# A helical minibinder against an MBL fold metallo-hydrolase

A surface that mixes hydrocarbon with charge poses an awkward problem for a binder. Covering its nonpolar patches releases water favorably, but covering the polar groups beside them carries a cost unless they find new partners. The MBL fold metallo-hydrolase from Oscillospiraceae presents such a surface, with a cluster of histidines and aspartates set among nonpolar loops and helices edged with arginine.

Target sequence: MIKITLLANAGLLLEAPGARLLVDALFSLPAPGFSAPSGQMLDSALRGGVDCLLVTHRHPDHFSEELAERYAAHGDLAEILLPETEPGQTVSRPGWSVEVIRTGHLAGGNAFGAVPHNCYLIDLFGVRLLITADAEFRVSKAAKAFCNARADVIFVNPVFFSNSVGQRILRDCAPRLVCVYHVPFLKDDIGGLRRLAAGSLRRFGSAHNRVEALMEEGQTLFY

Starting minibinder, 64 residues: RKYTEEEIKQLREMLAHQISWVREIIKDLDDDDDDDSDPDISNLKGFEKELERMLNKLEAELMA

Here is the predicted structure of the unmutated complex.
Amino acid sequence: MIKITLLANAGLLLEAPGARLLVDALFSLPAPGFSAPSGQMLDSALRGGVDCLLVTHRHPDHFSEELAERYAAHGDLAEILLPETEPGQTVSRPGWSVEVIRTGHLAGGNAFGAVPHNCYLIDLFGVRLLITADAEFRVSKAAKAFCNARADVIFVNPVFFSNSVGQRILRDCAPRLVCVYHVPFLKDDIGGLRRLAAGSLRRFGSAHNRVEALMEEGQTLFY
Amino acid sequence: RKYTEEEIKQLREMLAHQISWVREIIKDLDDDDDDDSDPDISNLKGFEKELERMLNKLEAELMA
């Protein structure tokens, strides 16, 4: 049984007996209209430490070096997997492994040049979880890599899930669970993105085995 | 909250990403069996304009 906890946005805690993996959760500066995890949520999620912090890319709404240094100084992060990790690399430990799948960042990420972006295929006690974060998915190489991953669970943002190319990828990959994340909390949602996500689940959800939206701080799913 | 110069540059990049992200959603919804009266499209267009206003404001602060 895998426990999936949303911290905020694309920030996740993935837990199984003997392994705790934190993904894109150590940040404090959200994009306008999005959310950041509370300090209480971070302290709770990091209590007892995590085996690995995974960072898909260095945008401020996915990673704060200051926060990572602070928690690392207390011994709370046993390993950190940064987006400079080469694609095709695999990190293997007892009970979990991570394969790096490099993609581009979704269109509009080029105001300051290219940003390295890694998707992560996590094997957690035999359950395959694919983290796509802000991946540019409208490229055939990315679509092939995602389907070749044979993920049991795939995490996608609302752009991916609402897009016809994204929907085709999800139908072709046929994961057992699709998690729609990178959705703001109600108090921060000036753009109506929660309604968009809910609407897309109503429109497309029946095409998939199971679809869940992660929209609340501390929201927990079991796989 | 007051932002450092580095934080302002990061927010500017994030705003540019968000504007493009929202435009892609609008494009998909607007072209797909479109219902011109869809309130989700109208709300997203309003959000896009607010993001553009925020970006312009941050760019003005960088020039100051």

All structures and binding effects described here are computed rather than measured. A script chooses the substitutions, and each candidate is compared with the baseline, the best design so far. Substitutions are carried forward only when their candidate becomes the new baseline.

## The first helix

The first candidate carries Q18M and S20Q, midway along the binder's first helix, and the predicted call is no difference. One position trades an amide for a thioether while the other gains an amide. Neither the starting design nor this variant can be placed reliably on the target, so there are no contacts to interpret.

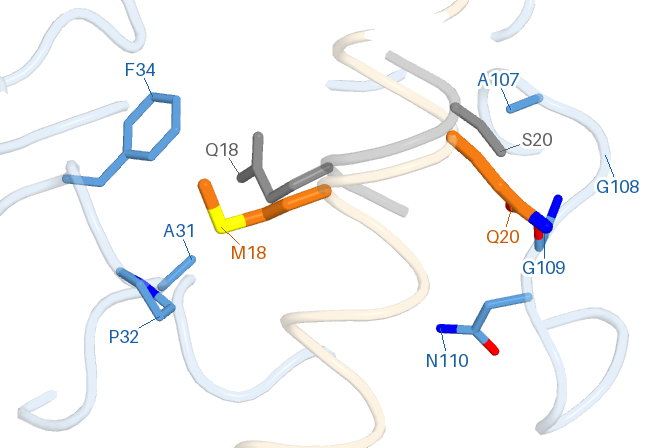
Q18M and S20Q near target Ala31, Phe34 and Ala107, with old side chains in gray, new ones in orange and target residues in blue. Each close-up shows one of several predicted models, with close polar atoms joined by dashes; the text follows the consensus of the predictions, so the two can differ.

Predicted affinity following E13D and M14F turns out essentially unchanged. A shorter acid and an aromatic ring, earlier in the same helix, still leave the binder without a dependable placement.

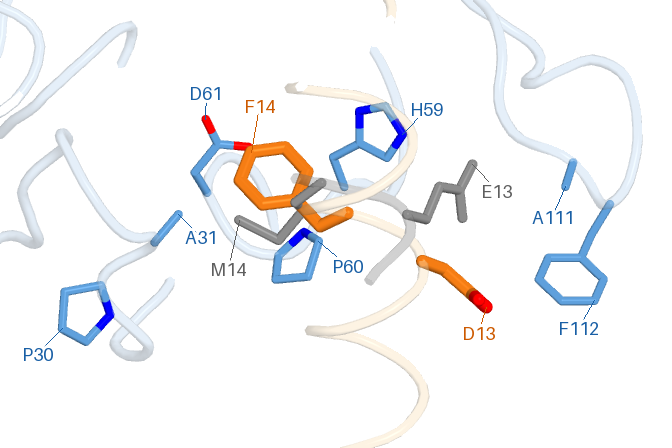
E13D and M14F beside target Pro30, His59, Pro60 and Phe112.

Computed affinity after M14I and D28N stands above that of the baseline, and both are carried forward. The binder now has a defined position. Its Ile14 lies against target Leu29, Ala31 and Pro60, while Asn28, four turns along, hydrogen-bonds to target Ser162, Asn163 and the backbone of Val159. A branched hydrocarbon suits the first patch, and an amide can donate hydrogen bonds where a carboxylate can only accept them. Either could contribute, and this candidate does not separate them.

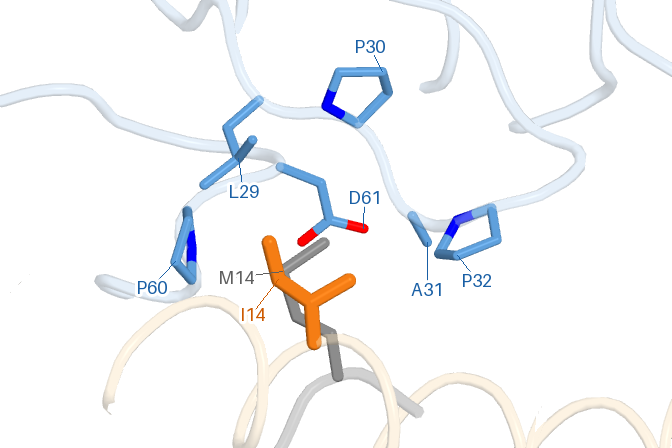
M14I among target Leu29, Ala31, Pro60 and Asp61.

For Q10D, I14M and S20A, the modelled call is no difference. Binder Asp10 keeps the glutamine's contact with target Pro60 but loses Leu29. The restored Met14 also gives up target Leu29, touching Pro30, Ala31, Pro60 and Asp61, and position 20 only grazes target Ala107 as serine or alanine. Since methionine serves here, Asn28 may be the more important part of the preceding gain, though the accompanying substitutions leave this uncertain.

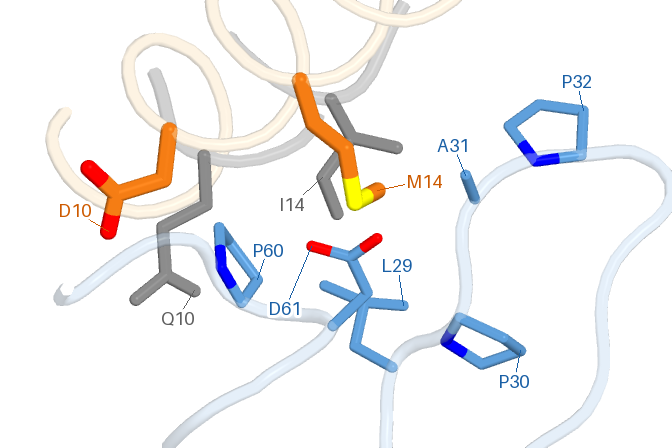
I14M and Q10D beside target Leu29, Pro30, Ala31 and Pro60.

Binding affinity following H17F and E24W is predicted to be lower, and the binder no longer settles reliably on the target. In the baseline, His17 rests against target His59 and His105 and hydrogen-bonds to Asp134, while Glu24 pairs with target Arg138 and touches Val159. Large aromatic groups plausibly crowd these sites and leave their polar partners unsatisfied, but the loss cannot be assigned to either substitution alone.

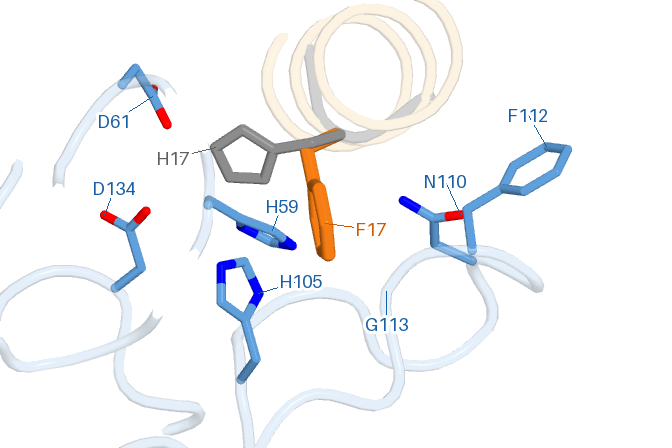
H17F, with the variant laid onto the earlier design's pose, near target His59, His105 and Asp134.

Expected affinity after Q18D and S20T stands level with that of the baseline. Binder Gln18 touches target Ala31 and Phe34 and hydrogen-bonds to the Pro32 backbone; aspartate keeps only Phe34 and brings its charge near target Asp61. Thr20 brushes the target around Ala107. Elsewhere, binder Ala16 gains target Asn110 as binder Glu13 loses target Phe112. The glutamine's hydrogen bond appears dispensable, or its loss is offset.

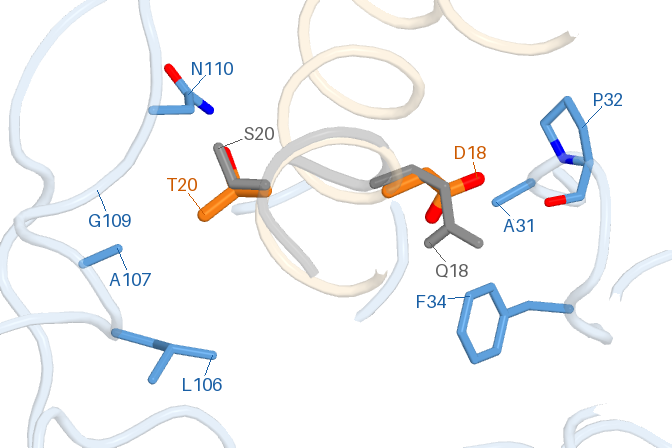
Q18D and S20T near target Pro32, Phe34, Ala107 and Asn110.

E6K draws a computed call of no difference. Position 6, near the start of the first helix, makes no lasting target contact with either charge, which probably explains the indifference.

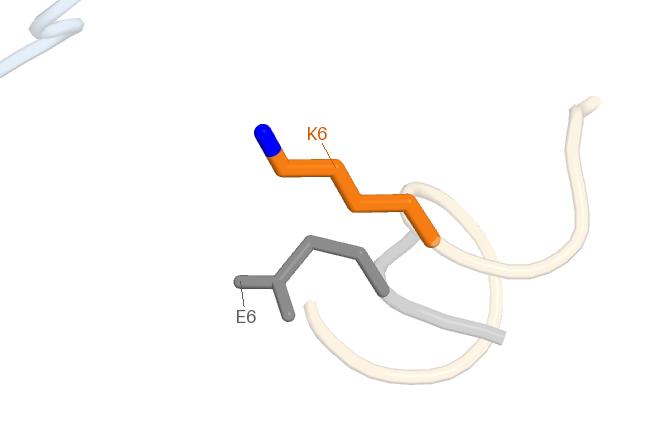
E6K, with no target residue close enough to be drawn.

## The connecting loop and the central pocket

Modelled affinity following D32Y turns out about the same. In the loop between the binder's helices, Asp32 forms a salt bridge with target Arg203. Tyrosine instead lies against target Ser164, Arg203 and Phe204 and hydrogen-bonds to the backbone of Ser162 and Ser164. The new contacts may simply repay the lost ion pair.

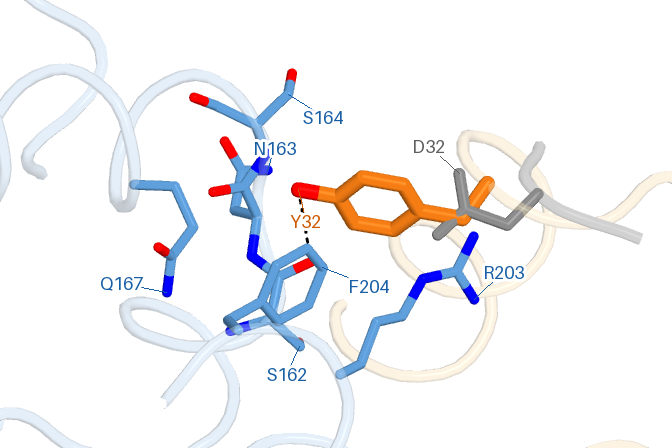
D32Y beside target Ser162, Ser164, Arg203 and Phe204.

Predicted affinity after W21Y stands level with that of the baseline. Trp21 projects from the first helix into a pocket lined by target Phe34, Asn157, Pro158, Val159 and His182. Tyrosine keeps Phe34, Asn157 and Val159, loses Pro158, and meets His182 through a hydrogen bond to its backbone. The pocket seems to accept either ring, with polar bonding perhaps compensating for smaller area.

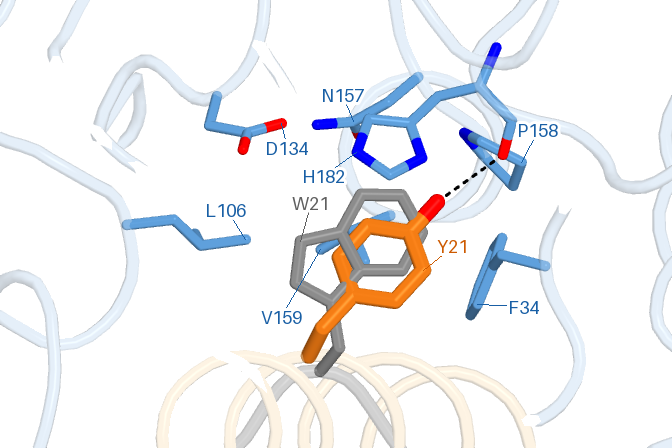
W21Y among target Phe34, Asn157, Pro158, Val159 and His182.

For D32N with D40Y, the predicted call is no difference. Binder position 32 gives up its salt bridge to target Arg203 and retains only glancing contact. Position 40, in the second helix, loses its salt bridge to target Arg195 and its contact with Leu196, although tyrosine still lies against that arginine. Binder Glu24 also slips off target Val159. These ion pairs apparently contribute little, as is common where water competes for charged groups.

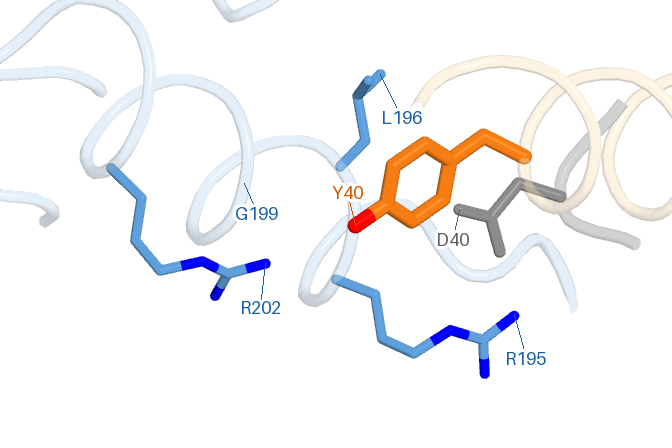
D40Y near target Arg195, Leu196 and Gly199.

## The histidine cluster and its surroundings

Binding affinity following H17D turns out higher in the prediction, and Asp17 joins the baseline. The aspartate still touches target His59, but loses the histidine's contact with His105 and its hydrogen bond to Asp134. It also sits near the like charges of target Asp61 and Asp134. These contacts do not explain the gain, although it belongs to this substitution alone.

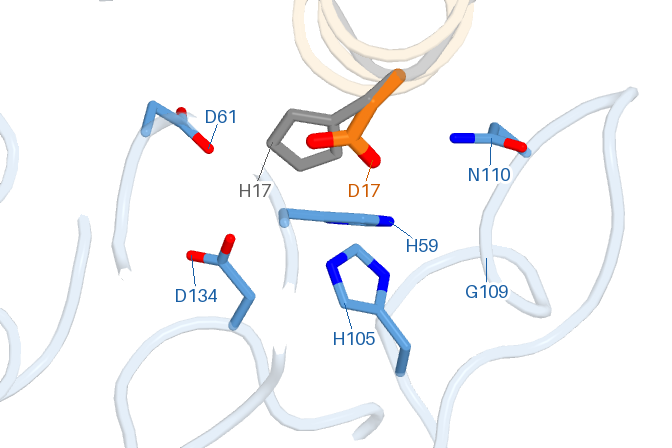
H17D among target His59, Asp61, His105 and Asp134.

Computed affinity after I8L stands even with that of the baseline. Neither isomer keeps a hold on the target from this early position in the first helix, so moving the branch point presumably leaves the interface alone.

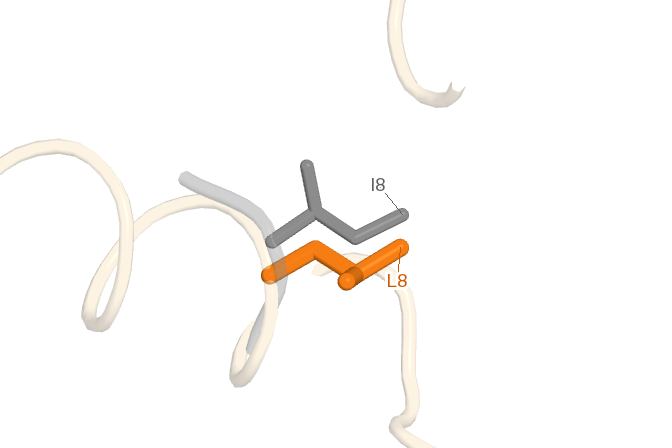
I8L, with no target residue within drawing distance.

For R12Y, the modelled call is no difference. Both side chains reach from the first helix to target Phe112. Arginine offers a flat guanidinium group and a hydrocarbon stem, which may serve against a phenyl ring about as well as tyrosine does.

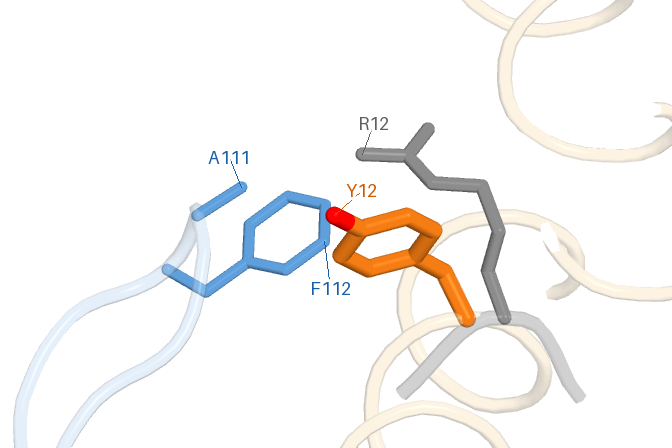
R12Y beside target Ala111 and Phe112.

Expected affinity following E13I, Q18I and L44H turns out higher, and all three are carried forward. Binder Ile13 keeps target His59 and adds Pro60, giving up a backbone hydrogen bond to Asn110. Ile18 exchanges the glutamine's contacts with target Ala31 and Pro32 for Gly33 and Leu193, while keeping Phe34. In the second helix, His44 only skims target Gly191, Gly192 and Leu196, where leucine rested against Leu196.

Neighboring contacts shift too. Binder Glu7, Leu11 and Ile14 gain target Leu29, Ala31 and Phe34, respectively, while binder Ile14, Asp17 and Trp21 lose target Leu29, His59 and Pro158. A better match of hydrocarbon to the target's loops is a reasonable inference, but no single substitution can take the credit.

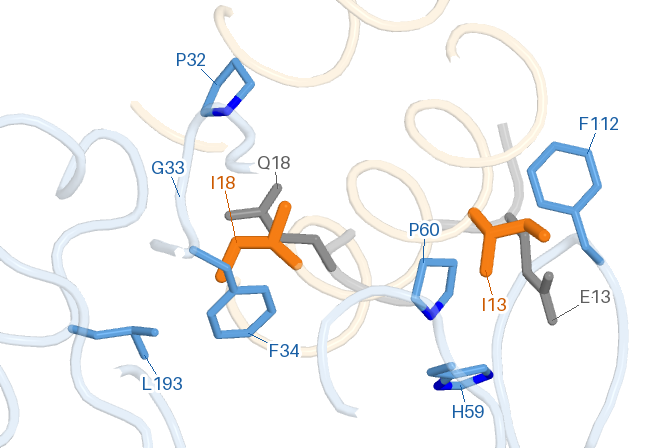
Q18I and E13I near target Gly33, Phe34, His59, Pro60 and Leu193.

## The second helix and the nonpolar flanks

Predicted affinity after R12E, I25V and F47W stands far below that of the baseline. Binder Glu12 loses the arginine's contact with target Phe112, whereas Val25 keeps target Val159 and Leu196 and adds Pro158. In the second helix, Trp47 stays on target Gly191 and Gly192 but leaves Ile190 for Arg195 and Leu196.

Along the first helix, binder Leu15 loses target Pro32, and Ala16 and Asp17 both lose target Asn110. At its far end, binder Asn28 and Leu29 gain contact with target Ser162 and Arg203. The pattern suggests that the binder tilts, perhaps pushed by the larger ring or released by the loss at position 12, but the causes are not separated.

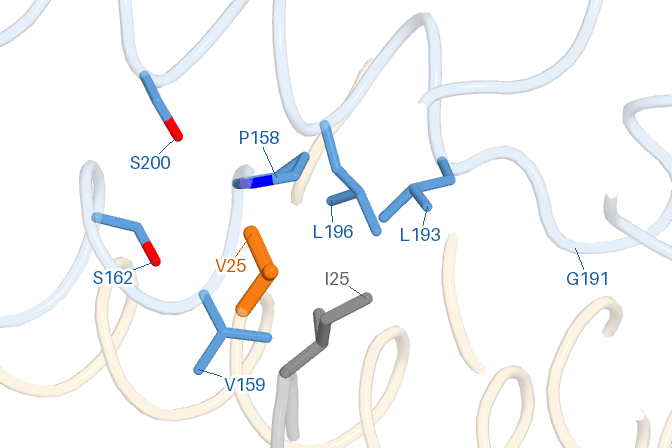
I25V among target Pro158, Val159 and Leu196.

For F47N, the computed call is better, and Asn47 enters the baseline. Phenylalanine spans target Ile190, Gly191 and Gly192, whereas asparagine touches only Gly191. Meanwhile binder Trp21 regains target Pro158. Glycines leave their polar backbone exposed, so a small amide may suit this stretch better than a ring and allow the central tryptophan to settle. That reading also fits the poor result of the candidate bearing Trp47.

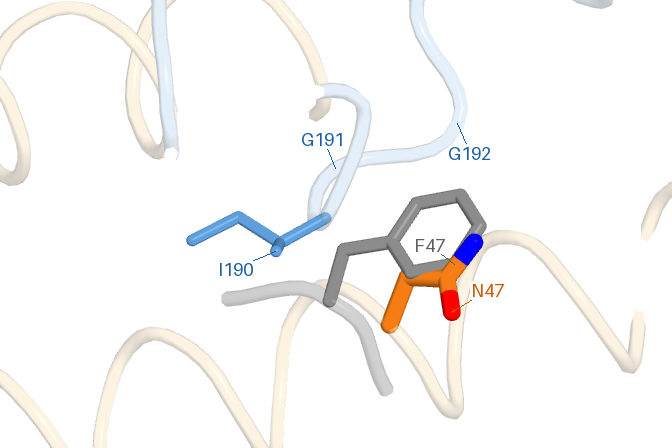
F47N facing target Ile190, Gly191 and Gly192.

Modelled affinity following E6K and L11M turns out essentially unchanged. Binder Lys6 now forms a salt bridge with target Glu66, and Met11 covers target Pro30 and Ala31 just as leucine does. Adding an ion pair at the rim seems to matter as little as removing one.

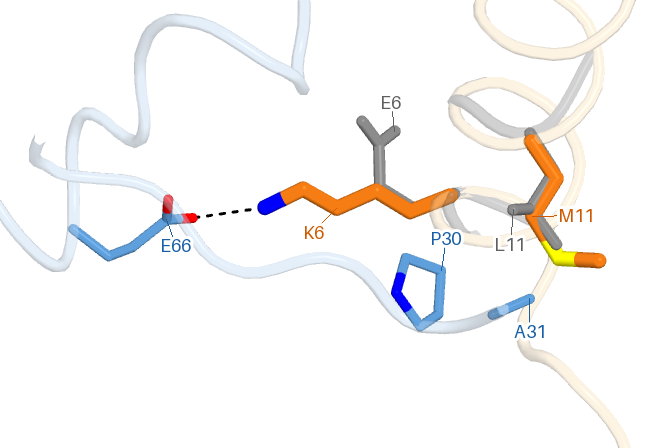
L11M and E6K near target Pro30, Ala31 and Glu66.

Expected affinity after I18V, L29D and H44W stands level with that of the baseline. Binder Val18 preserves the contacts with target Gly33 and Phe34. Asp29, at the end of the first helix, loses a backbone hydrogen bond to target Arg203, while Trp44 extends from target Leu196 onto Gly192 and Arg195. Binder Asp17 gains a hydrogen bond to target His59, but Trp21 loses target Pro158 and Ile25 loses target Val159. The gains and losses may cancel.

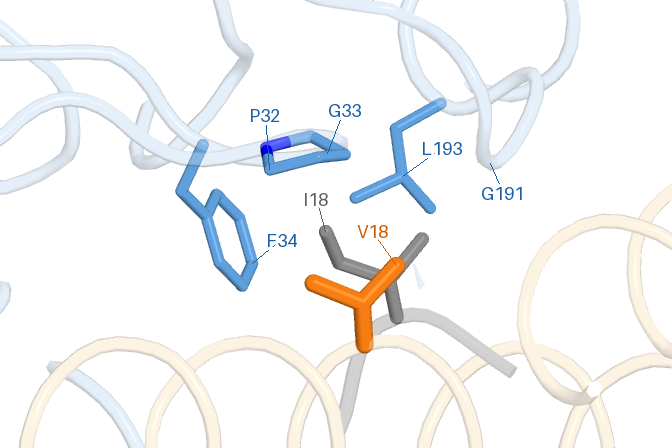
I18V beside target Gly33, Phe34 and Leu193.

## The interface as a whole

The best design is the F47N candidate: RKYTEEEIKQLRIILADIISWVREIIKNLDDDDDDDSDPDISNHKGNEKELERMLNKLEAELMA

It carries E13I, M14I, H17D, Q18I, D28N, L44H and F47N. Its predicted binding is far better than that of the starting design, and its interface is modelled with confidence.

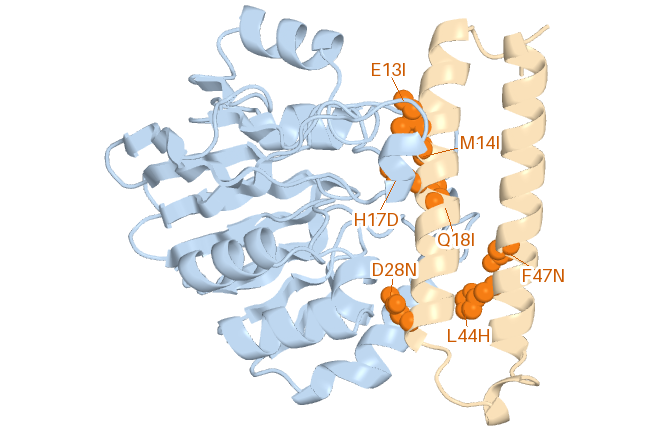
The whole final complex, with the target in pale blue, the binder in pale orange and side chains that differ from the start as orange spheres.

The predictions favor a first helix that lays hydrocarbon along the target's loops. Binder Leu11, Ile13, Ile14 and Ile18 cover the region around target Pro30, Phe34 and Pro60, with some latitude in side-chain shape. An aromatic ring at binder position 21, tryptophan or tyrosine, occupies the central pocket, and Val22 and Ile25 continue the nonpolar face onto target Leu196.

The favored polar groups are a short acid at binder position 17, despite the nearby target aspartates, and an amide at 28 facing target Ser162 and Asn163. Binder Glu24 retains its pairing with target Arg138. On the second helix, the preference is for a small polar residue at 47 opposite the target's glycines, with binder Leu51 and Met54 covering target Ile190.

The predictions disfavor a large ring at position 47, aromatic groups introduced together at 17 and 24, and especially the combination of Glu12, Val25 and Trp47. They offer little reward for adjusting peripheral salt bridges or side chains that do not reach the target.